# An antibody Fv against an archaeal LexA-type DNA-binding domain

A lysine at the start of a short helix sits in the middle of this site, with the antibody's heavy-chain loops gathered around it. It belongs to the target, a LexA repressor DNA-binding domain-containing protein from Archaea, and the sequence used here may be just one domain of it.

Target sequence: MSRKLTEFQKKVYDFIKEHNEMIVSNVPKNMRGAIPSLKNAGLIETFRKPVTQWASKKKLFVKSINKKHP

Starting Fv: VH: QVQLQESGPGLVKPSETLSLTCTVSGGSISSSSYDWGWIRQPPGKGLEWIGSITSGGFTSYNPSLKSRVTISVDTSKNQFSLKMNSMTAADTAVYYCARYPDDDEDDEYYYFDDNLDYWGQGTLVTVSS VL: QSALTQPPSVSGAPGQRVAISCTGSSAFIEDLFRAHWYQQLPRTAPKLLIYGNNKRPSGVPDRFSGSQSGTSASLVITGLQPEDEADYFCQSLDTNTLATVFGTGTKVTVL

Folding the sequences together gives this model.
């Protein structure tokens, strides 16, 4: 299978990268569909964390993966 | 239980700006991860998506309308709004507001479903001189 | 390009089966983009009928079913009833423009 991103996937990746890390519910609904493919391509990751340090319930977050060597 | 209601003028002159407001009742616009959308339907024709907004204020727009559309949210009034500049006769339509359902945040497989589960009754906007 | 094609009309007698196709020039091929269906009774707002290709919201009878294969989606109504006379619209995503796209609509007539 090709690893080439569609234009849709590229636009969603750029949106997530511009925000670095964000709660998934702030990704517009019509863009959220690219998240599994971008994750499988190694360009983003998802994780759960509390929105505040007081909150007991964790929310799903997405962030871009930056592979640059420091 | 959630209800959506459009409000705004029914008549707009050519070249003027349309302003519509959707009032949400039976739920809070900001208390969950719902997205909110605007759709229109010219008389006797099909549905056209205008755009959407997340509870955090991030927008997405139909590319054919993007240059003249702004969608915004006012959490203190439990409302979201549509502005559309430079109206023409081709913009005559019934305008609907609608809700995207919440994702299941407990599900590790957050598969995308962009269906619209609640719709307002719609408001006819006529563009006429 | 930005519309999903549906037959303009289909008809059937009470108790019969009707099927409505929904096809796009850009396919429903990716597993991320699923078809949704709406029923619009005369002079009313659309109502969600099927989502995620084949899931029914609470209150929708099981004689409504949906499927997706390759480049198209299908809505099937079995046991056709007079109250099923309405317009039906599909919805999916245009992967080139990121726009939500609706089908051209199908009028179901009960004979």
């Amino acid at each position: 299978m090709s690893r080439k991103l569609t234009e849709f996937q590229k636009k969603v990746y750029d949106f997530i990268k511009e925000h670095n890390e964000m709660i998934v519910s702030n990704v517009p609904k019509n863009m959220r569909g690219a998240i599994p493919s971008l994750k499988n391509a190694g360009l983003i990751e998802t994780f759960r964390k509390p929105v505040t340090q007081w909150a007991s319930k964790k929310k799903l977050f997405v962030k871009s993966i930056n592979k640059k060597h420091p | 239980q959630v209800q959506l209601q459009e409000s705004g003028p029914g008549l707009v002159k050519p070249s003027e700006t349309l302003s519509l407001t959707c009032t949400v009742s039976g739920g809070s616009i900001s208390s969950s991860s719902y997205d909110w959308g605007w759709i229109r339907q010219p008389p006797g024709k099909g549905l056209e998506w205008i755009g959407s907004i997340t509870s955090g204020g991030f927008t997405s727009y139909n590319p054919s309308l993007k240059s003249r559309v702004t969608i915004s949210v006012d959490t203190s009034k439990n409302q979201f709004s549509l502005k559309m500049n430079s109206m023409t006769a081709a913009d005559t339509a019934v305008y609907y507001c609608a809700r995207y359902p919440d994702d299941d945040e407990d599900d590790e497989y957050y598969y995308f479903d962009d269906n619209l589960d609640y719709w307002g009754q719609g408001t006819l906007v006529t563009v006429s001189s | 390009q930005s519309a999903l094609t549906q037959p303009p009309s289909v008809s059937g007698a009470p108790g019969q089966r009707v099927a409505i196709s929904c096809t796009g020039s850009s396919a429903f091929i990716e597993d991320l983009f699923r078809a949704h269906w709406y029923q619009q009774l005369p002079r009313t707002a659309p109502k969600l009928l099927i989502y995620g290709n084949n899931k029914r919201p609470s209150g929708v009878p099981d004689r409504f079913s949906g499927s997706q294969s390759g480049t198209s989606a299908s809505l099937v109504i079995t046991g056709l009833q007079p109250e099923d006379e309405a317009d039906y619209f599909c919805q999916s995503l245009d992967t080139n423009t990121l726009a939500t796209v609706f089908g051209t609509g199908t009028k179901v007539t009960v004979l």

Nothing here is measured: every structure and every effect on binding is a computed prediction. Residues are numbered sequentially along each chain, without an antibody numbering scheme.

The lysine is target K29. In the starting model it lies against heavy-chain Y100, forms a salt bridge with heavy-chain D103, and hydrogen bonds to the backbones of heavy-chain P101 and D113. On one side, CDR-H2 covers target N26 and P28. On the other, CDR-L3 meets target F8 and N30. Each variant is compared with the parent, meaning the best design up to that point.

## CDR-H2 and the surface around target N26

Carrying F to Y at heavy-chain position 58, the binder is predicted to hold the target more weakly than the parent does. The phenylalanine rests on a patch made by target F15, H19, M22, N26 and P28. Tyrosine adds only a hydroxyl, yet the variant cannot be placed reliably. Perhaps this largely nonpolar patch offers the hydroxyl neither room nor a partner.

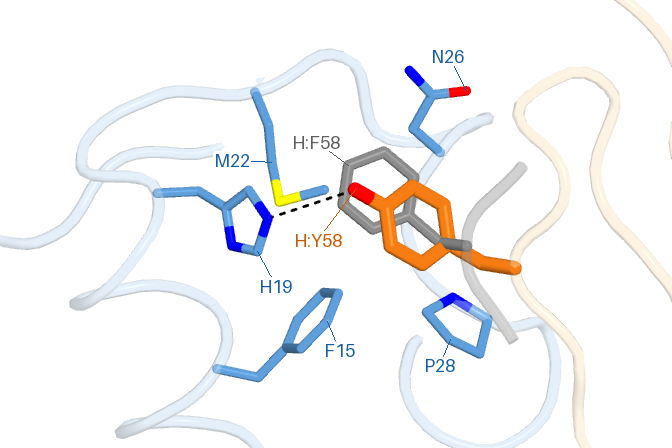
F to Y at heavy-chain position 58, with the old side chain in gray, the new one in orange, and target F15, H19, M22, N26 and P28 in blue. In every panel, a dashed line is a polar contact in that particular model; the description keeps to bonds found in a majority of the models.

The variant with T to Y at heavy-chain position 54 is modelled as a worse binder than the parent. Threonine fits against target N26 and P28, whereas tyrosine yields no dependable complex. A small, branched residue so close to the target probably occupies a space that cannot take a ring.

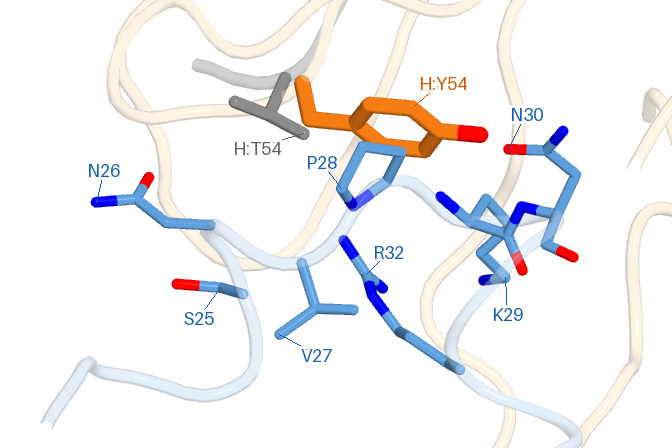
T to Y at heavy-chain position 54, overlaid on the parent's pose near target N26, P28 and K29.

For G to W at heavy-chain position 56, P to A at heavy-chain position 101 and L to H at light-chain position 98 together, the expected effect on affinity is detrimental. The original residues use their backbones to hydrogen bond with target N26, K29 and N30, respectively, and the leucine also touches target F8. Replacing glycine or proline can change a loop's shape, but the variant's position is uncertain and no single substitution can be blamed.

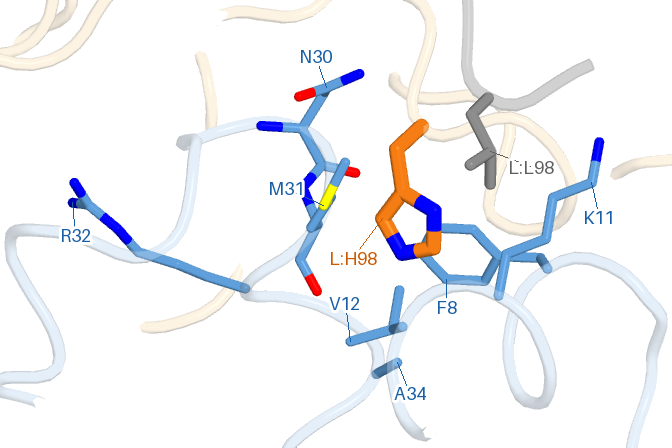
L to H at light-chain position 98, overlaid on the parent's pose near target F8, K11, N30 and M31.

## The heavy-chain loops around target P28 and K29

The computed effect of D to Y at heavy-chain position 113 on binding is strongly favorable, and this variant becomes the parent. The backbone hydrogen bond to target K29 is the same with either residue. The gains appear elsewhere: heavy-chain E105 forms a salt bridge with target R48, and the backbone of light-chain N96 bonds to target K11. The tyrosine may therefore act indirectly, settling the very acidic CDR-H3 into a better arrangement.

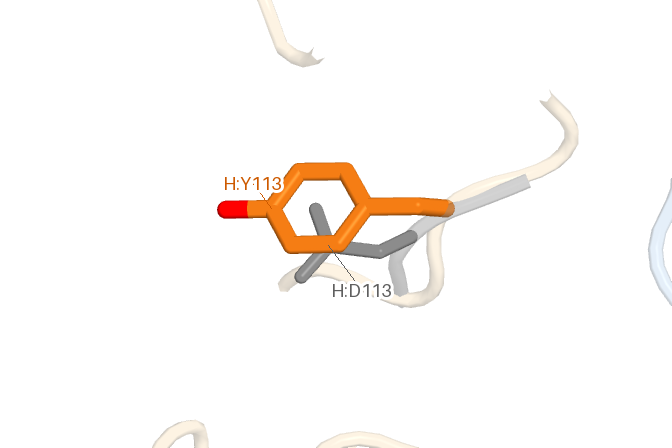
D to Y at heavy-chain position 113, with no target residue near enough to be drawn.

With Y to V at heavy-chain position 100, predicted engagement with the target fades. Valine still touches target K29, and the backbone of heavy-chain S33 gains a bond to that lysine. However, heavy-chain Y113 loses its own bond to it, and heavy-chain D35 loses its salt bridge with target R32. The broad ring seems to organize the lysine's surroundings in a way that valine cannot.

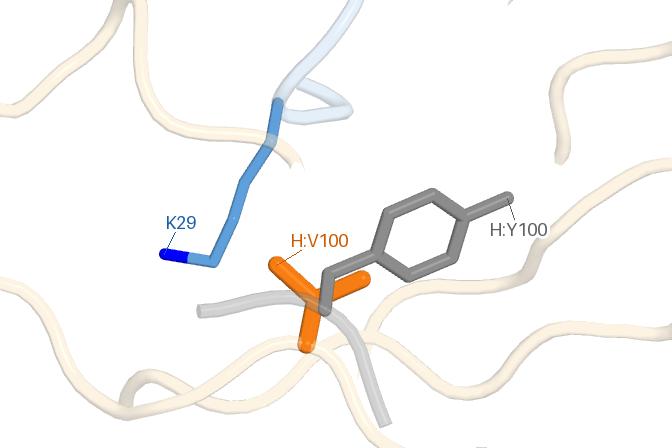
Y to V at heavy-chain position 100, beside target K29.

Carrying D to Y at heavy-chain position 35, the binder forms a far weaker modelled interaction than the parent. The aspartate lies against target K29, accepts a hydrogen bond from its backbone and pairs with target R32. With tyrosine, no convincing arrangement emerges, plausibly because a bulky neutral ring has replaced a compact acid in a crowded, positively charged spot.

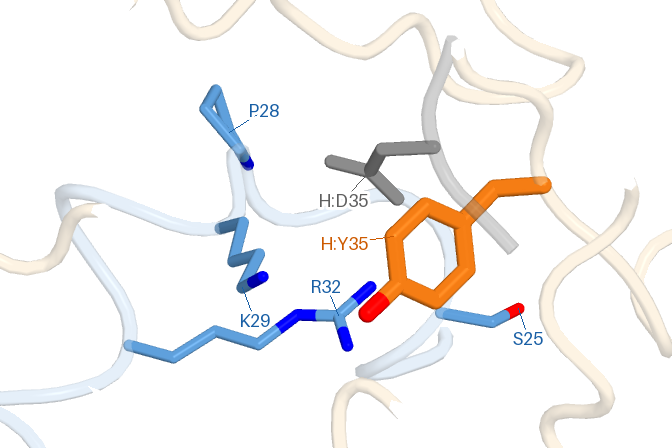
D to Y at heavy-chain position 35, with target S25, P28, K29 and R32.

The variant with T to K at heavy-chain position 54 is predicted to be a much worse binder than the parent. Threonine's fit against target N26 and P28 again gives way to an unreliable complex. Excess size would account for both lysine and tyrosine here, and a positive charge near target K29 and R32 may add to the penalty.

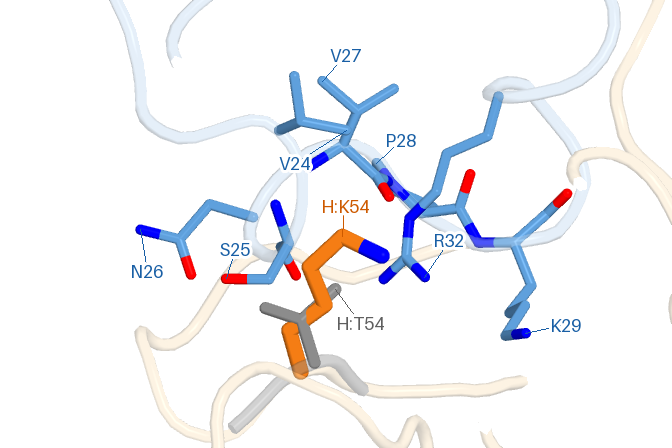
T to K at heavy-chain position 54, overlaid on the parent's pose near target N26, P28, K29 and R32.

For D to E at heavy-chain position 35, essentially no effect on affinity is expected, and the parent stays. Glutamate keeps the bond to the backbone of target K29 and also reaches target P28. It gives up the salt bridge with target R32, while heavy-chain E105 parts from target R48. A longer acid is thus tolerated, and pairing this position with the arginine appears dispensable.

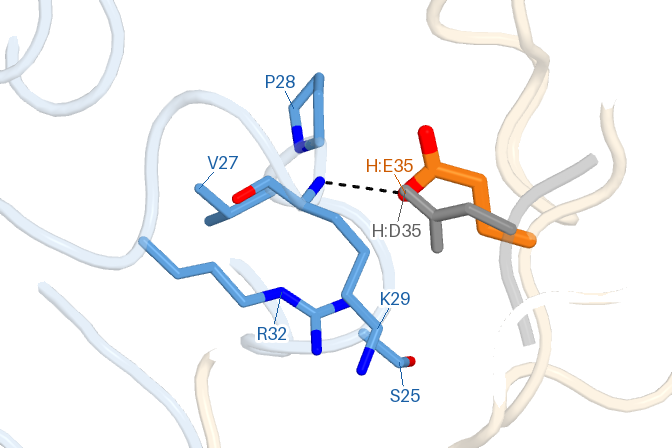
D to E at heavy-chain position 35, with target P28, K29 and R32.

The predicted effect of combining T to H at position 54, Y to Q at position 100 and Y to M at position 110, all heavy-chain, is severely detrimental. In the parent, the threonine meets target N26 and P28, heavy-chain Y100 lines target K29, and heavy-chain Y110 only grazes target P36. The variant has no trustworthy placement. This agrees with the earlier results at positions 54 and 100, though the contributions cannot be separated.

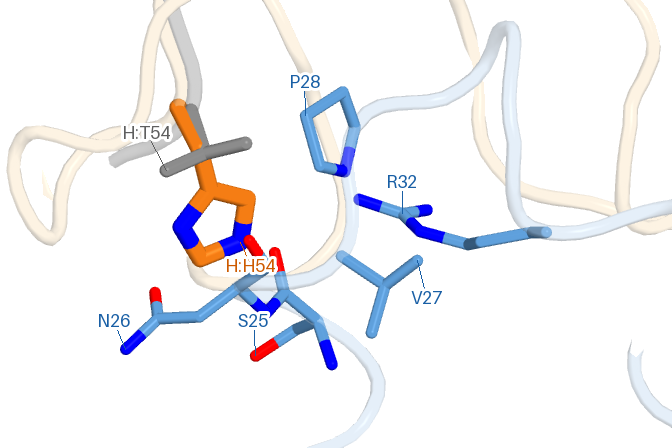
T to H at heavy-chain position 54, overlaid on the parent's pose near target S25, N26 and P28.

## The fringe of CDR-H3 and the hydrophobic flanks

With Y to N at heavy-chain position 109, engagement is expected to remain steady, and the substitution is not kept. The tyrosine merely brushes target P36, and asparagine makes no lasting contact. There is apparently little to lose at this edge.

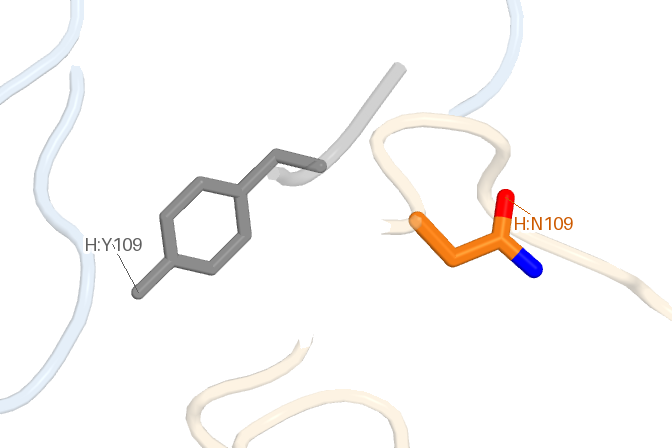
Y to N at heavy-chain position 109, with the parent overlaid on the variant's pose and no target residue in range.

Carrying only L to H at light-chain position 98, the binder is computed to interact far more weakly than the parent. The leucine now nestles among target F8, K11 and M31, with its backbone bonded to target N30. An aromatic ring, a methionine and the aliphatic stem of a lysine make a greasy seat that probably suits polar histidine poorly. The variant's own contacts are too uncertain to read.

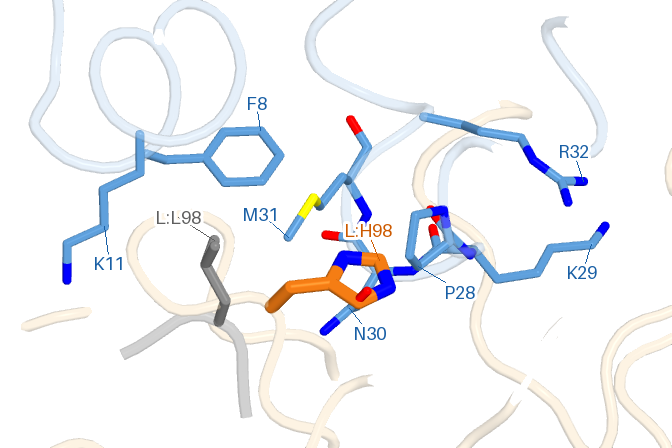
L to H at light-chain position 98, overlaid on the parent's pose among target F8, K11, N30 and M31.

The variant with D to E at heavy-chain position 102 is a better predicted binder than the parent, and replaces it. Either acid makes only glancing contact with target K29. Meanwhile heavy-chain D35 loses its bond to that lysine's backbone, and heavy-chain T54 lifts off target P28. The contacts do not explain the improvement.

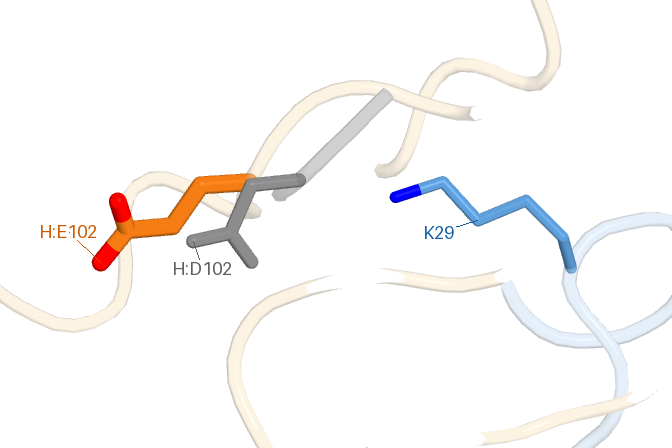
D to E at heavy-chain position 102, near target K29.

For F to G at heavy-chain position 58, D to Q at heavy-chain position 114 and D to E at light-chain position 31, the expected effect on affinity is very damaging. In the parent, the phenylalanine covers target F15, H19, M22 and N26, heavy-chain D114 touches target K29, and light-chain D31 has no stable contact. The variant does not dock convincingly. Removing the ring is the natural suspect, but it is not tested alone.

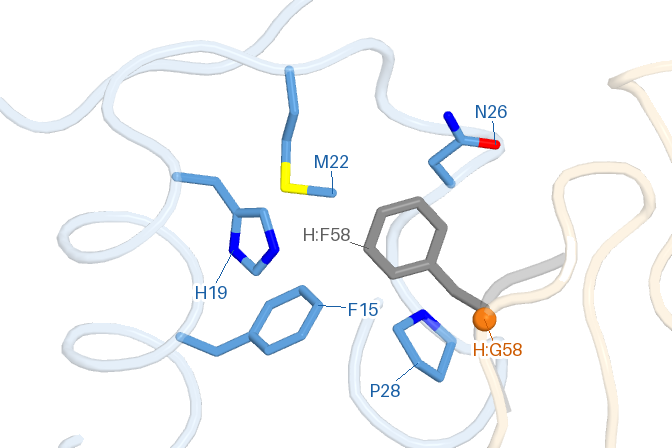
F to G at heavy-chain position 58, overlaid on the parent's pose against target F15, H19, M22, N26 and P28.

The modelled effect of L to F at light-chain position 93 on binding is strongly detrimental. Phenylalanine touches target F8 and N30 just as leucine does, but the Fv shifts on the target and heavy-chain S60 loses contact with target P28. The larger, stiffer side chain seems to fit only by displacing the rest of the interface.

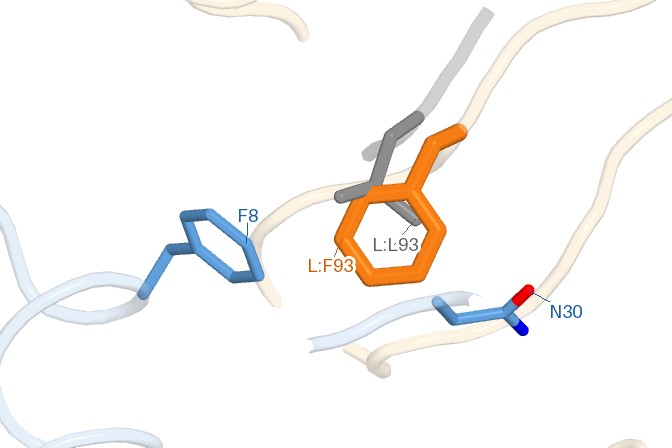
L to F at light-chain position 93, with target F8 and N30.

## The helix at target N30 and the strand at target R48

With D to E at position 35, F to Y at position 112 and D to N at position 114, all heavy-chain, predicted engagement intensifies, and all three pass into the new parent. Heavy-chain E35 trades the salt bridge with target R32 for contact with target P28 and a bond to the backbone of target K29. Heavy-chain Y112 rests on target G33, whereas the phenylalanine lay across target V24, R32, I35 and P36. Heavy-chain N114 hydrogen bonds to target N30, whereas the aspartate leaned on target K29.

The neighbors adjust too. Heavy-chain Y111 forms a backbone-to-backbone bond with target G33, light-chain T100 bonds to target N30, and heavy-chain T54 returns to target P28. Heavy-chain S60 lets go of target P28 and N30, and heavy-chain D103 loses its packing against target R32 while still forming a salt bridge with it. The reworked hydrogen bonds may explain the gain, but credit belongs to the set, since the glutamate alone was neutral in an earlier parent.

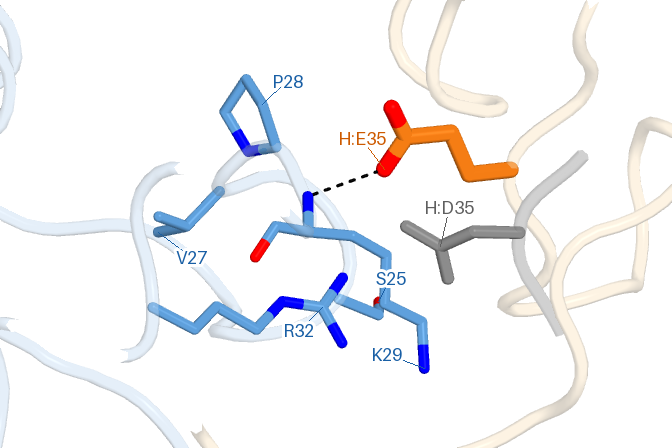
D to E at heavy-chain position 35, with target S25, V27, P28, K29 and R32.

Carrying E to D at heavy-chain position 105, N to S at heavy-chain position 114 and T to I at light-chain position 95, the binder has a far weaker predicted interaction than the parent. The shorter acid hardly reaches target R48, and that salt bridge goes. Serine keeps the bond to target N30, and isoleucine stays on target F8. Heavy-chain Y111, though unchanged, loses its hold on target R32, G33 and I35, which suggests that the combination unsettles CDR-H3.

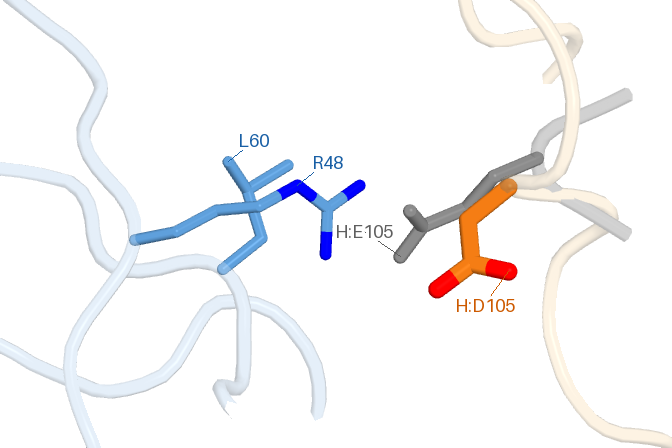
E to D at heavy-chain position 105, with target R48 and L60.

The variant with only E to D at heavy-chain position 105 is modelled as a worse binder than the parent. The aspartate now meets target R48 through a backbone hydrogen bond, and forms its salt bridges with target K57 and K59 instead. Heavy-chain Y111 moves from target P36 to L60 and loses its bond to target G33, while heavy-chain Y112 picks up target P36. The new charge pairs apparently do not repay the loop's rearrangement. The loss is smaller than in the preceding variant, so one or both of the other substitutions probably added to the damage there.

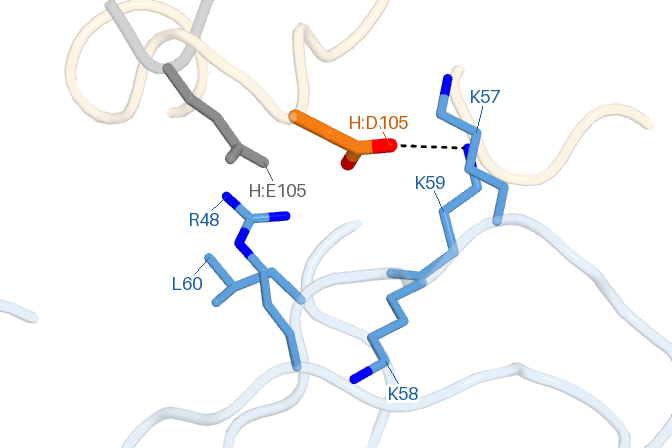
E to D at heavy-chain position 105, with the parent overlaid on the variant's pose near target R48, K57 and K59.

For L to D at light-chain position 98, the expected effect on affinity is a large loss. Leucine fills the seat formed by target F8, K11 and M31, and aspartate gives no credible complex, even with that lysine available as a partner. As with histidine, the likely problem is a polar group where nonpolar packing is needed.

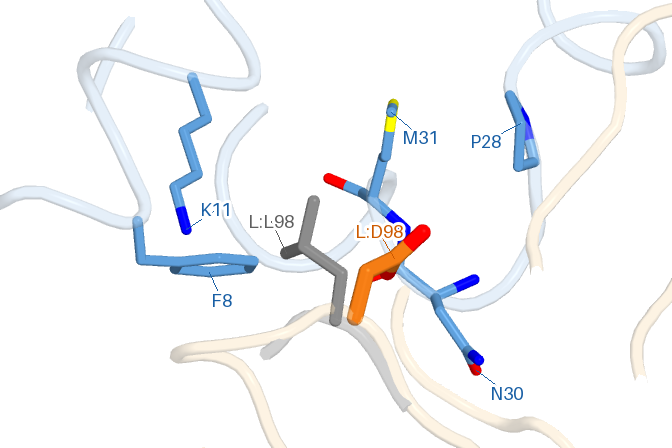
L to D at light-chain position 98, overlaid on the parent's pose near target F8, K11, N30 and M31.

## The interface as a whole

The best design overall: VH: QVQLQESGPGLVKPSETLSLTCTVSGGSISSSSYEWGWIRQPPGKGLEWIGSITSGGFTSYNPSLKSRVTISVDTSKNQFSLKMNSMTAADTAVYYCARYPEDDEDDEYYYYYNNLDYWGQGTLVTVSS VL: QSALTQPPSVSGAPGQRVAISCTGSSAFIEDLFRAHWYQQLPRTAPKLLIYGNNKRPSGVPDRFSGSQSGTSASLVITGLQPEDEADYFCQSLDTNTLATVFGTGTKVTVL

It carries five heavy-chain substitutions: D to E at positions 35 and 102, F to Y at position 112, D to Y at position 113 and D to N at position 114. It is predicted to bind far better than the starting Fv, with moderate confidence in the modelled interface.

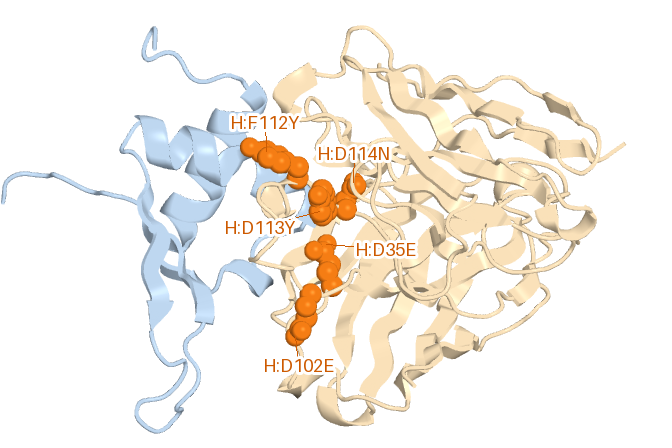
The whole final complex, with the target in pale blue, the binder in pale orange, and side chains that differ from the start as orange spheres.

The predictions favor a polar center between hydrophobic flanks. Around target K29, that means an acid at heavy-chain position 35, the ring of heavy-chain Y100, and heavy-chain D103 pairing with target K29 and R32. On the flanks, they favor heavy-chain F58 on the patch around target F15 and M22, a small residue such as threonine at heavy-chain position 54, and leucines at light-chain positions 93 and 98 near target F8 and N30.

In CDR-H3, heavy-chain Y113 brings the largest predicted gain and heavy-chain E102 a further one, neither through a new contact of its own. Glutamate at heavy-chain position 105 has the length to reach target R48, while heavy-chain Y112 and N114 are supported only as a set with heavy-chain E35. The predictions argue against bulk at heavy-chain position 54 or light-chain position 93, tyrosine at heavy-chain position 35 or 58, shorter side chains at heavy-chain positions 100 and 105, and polar residues at light-chain position 98.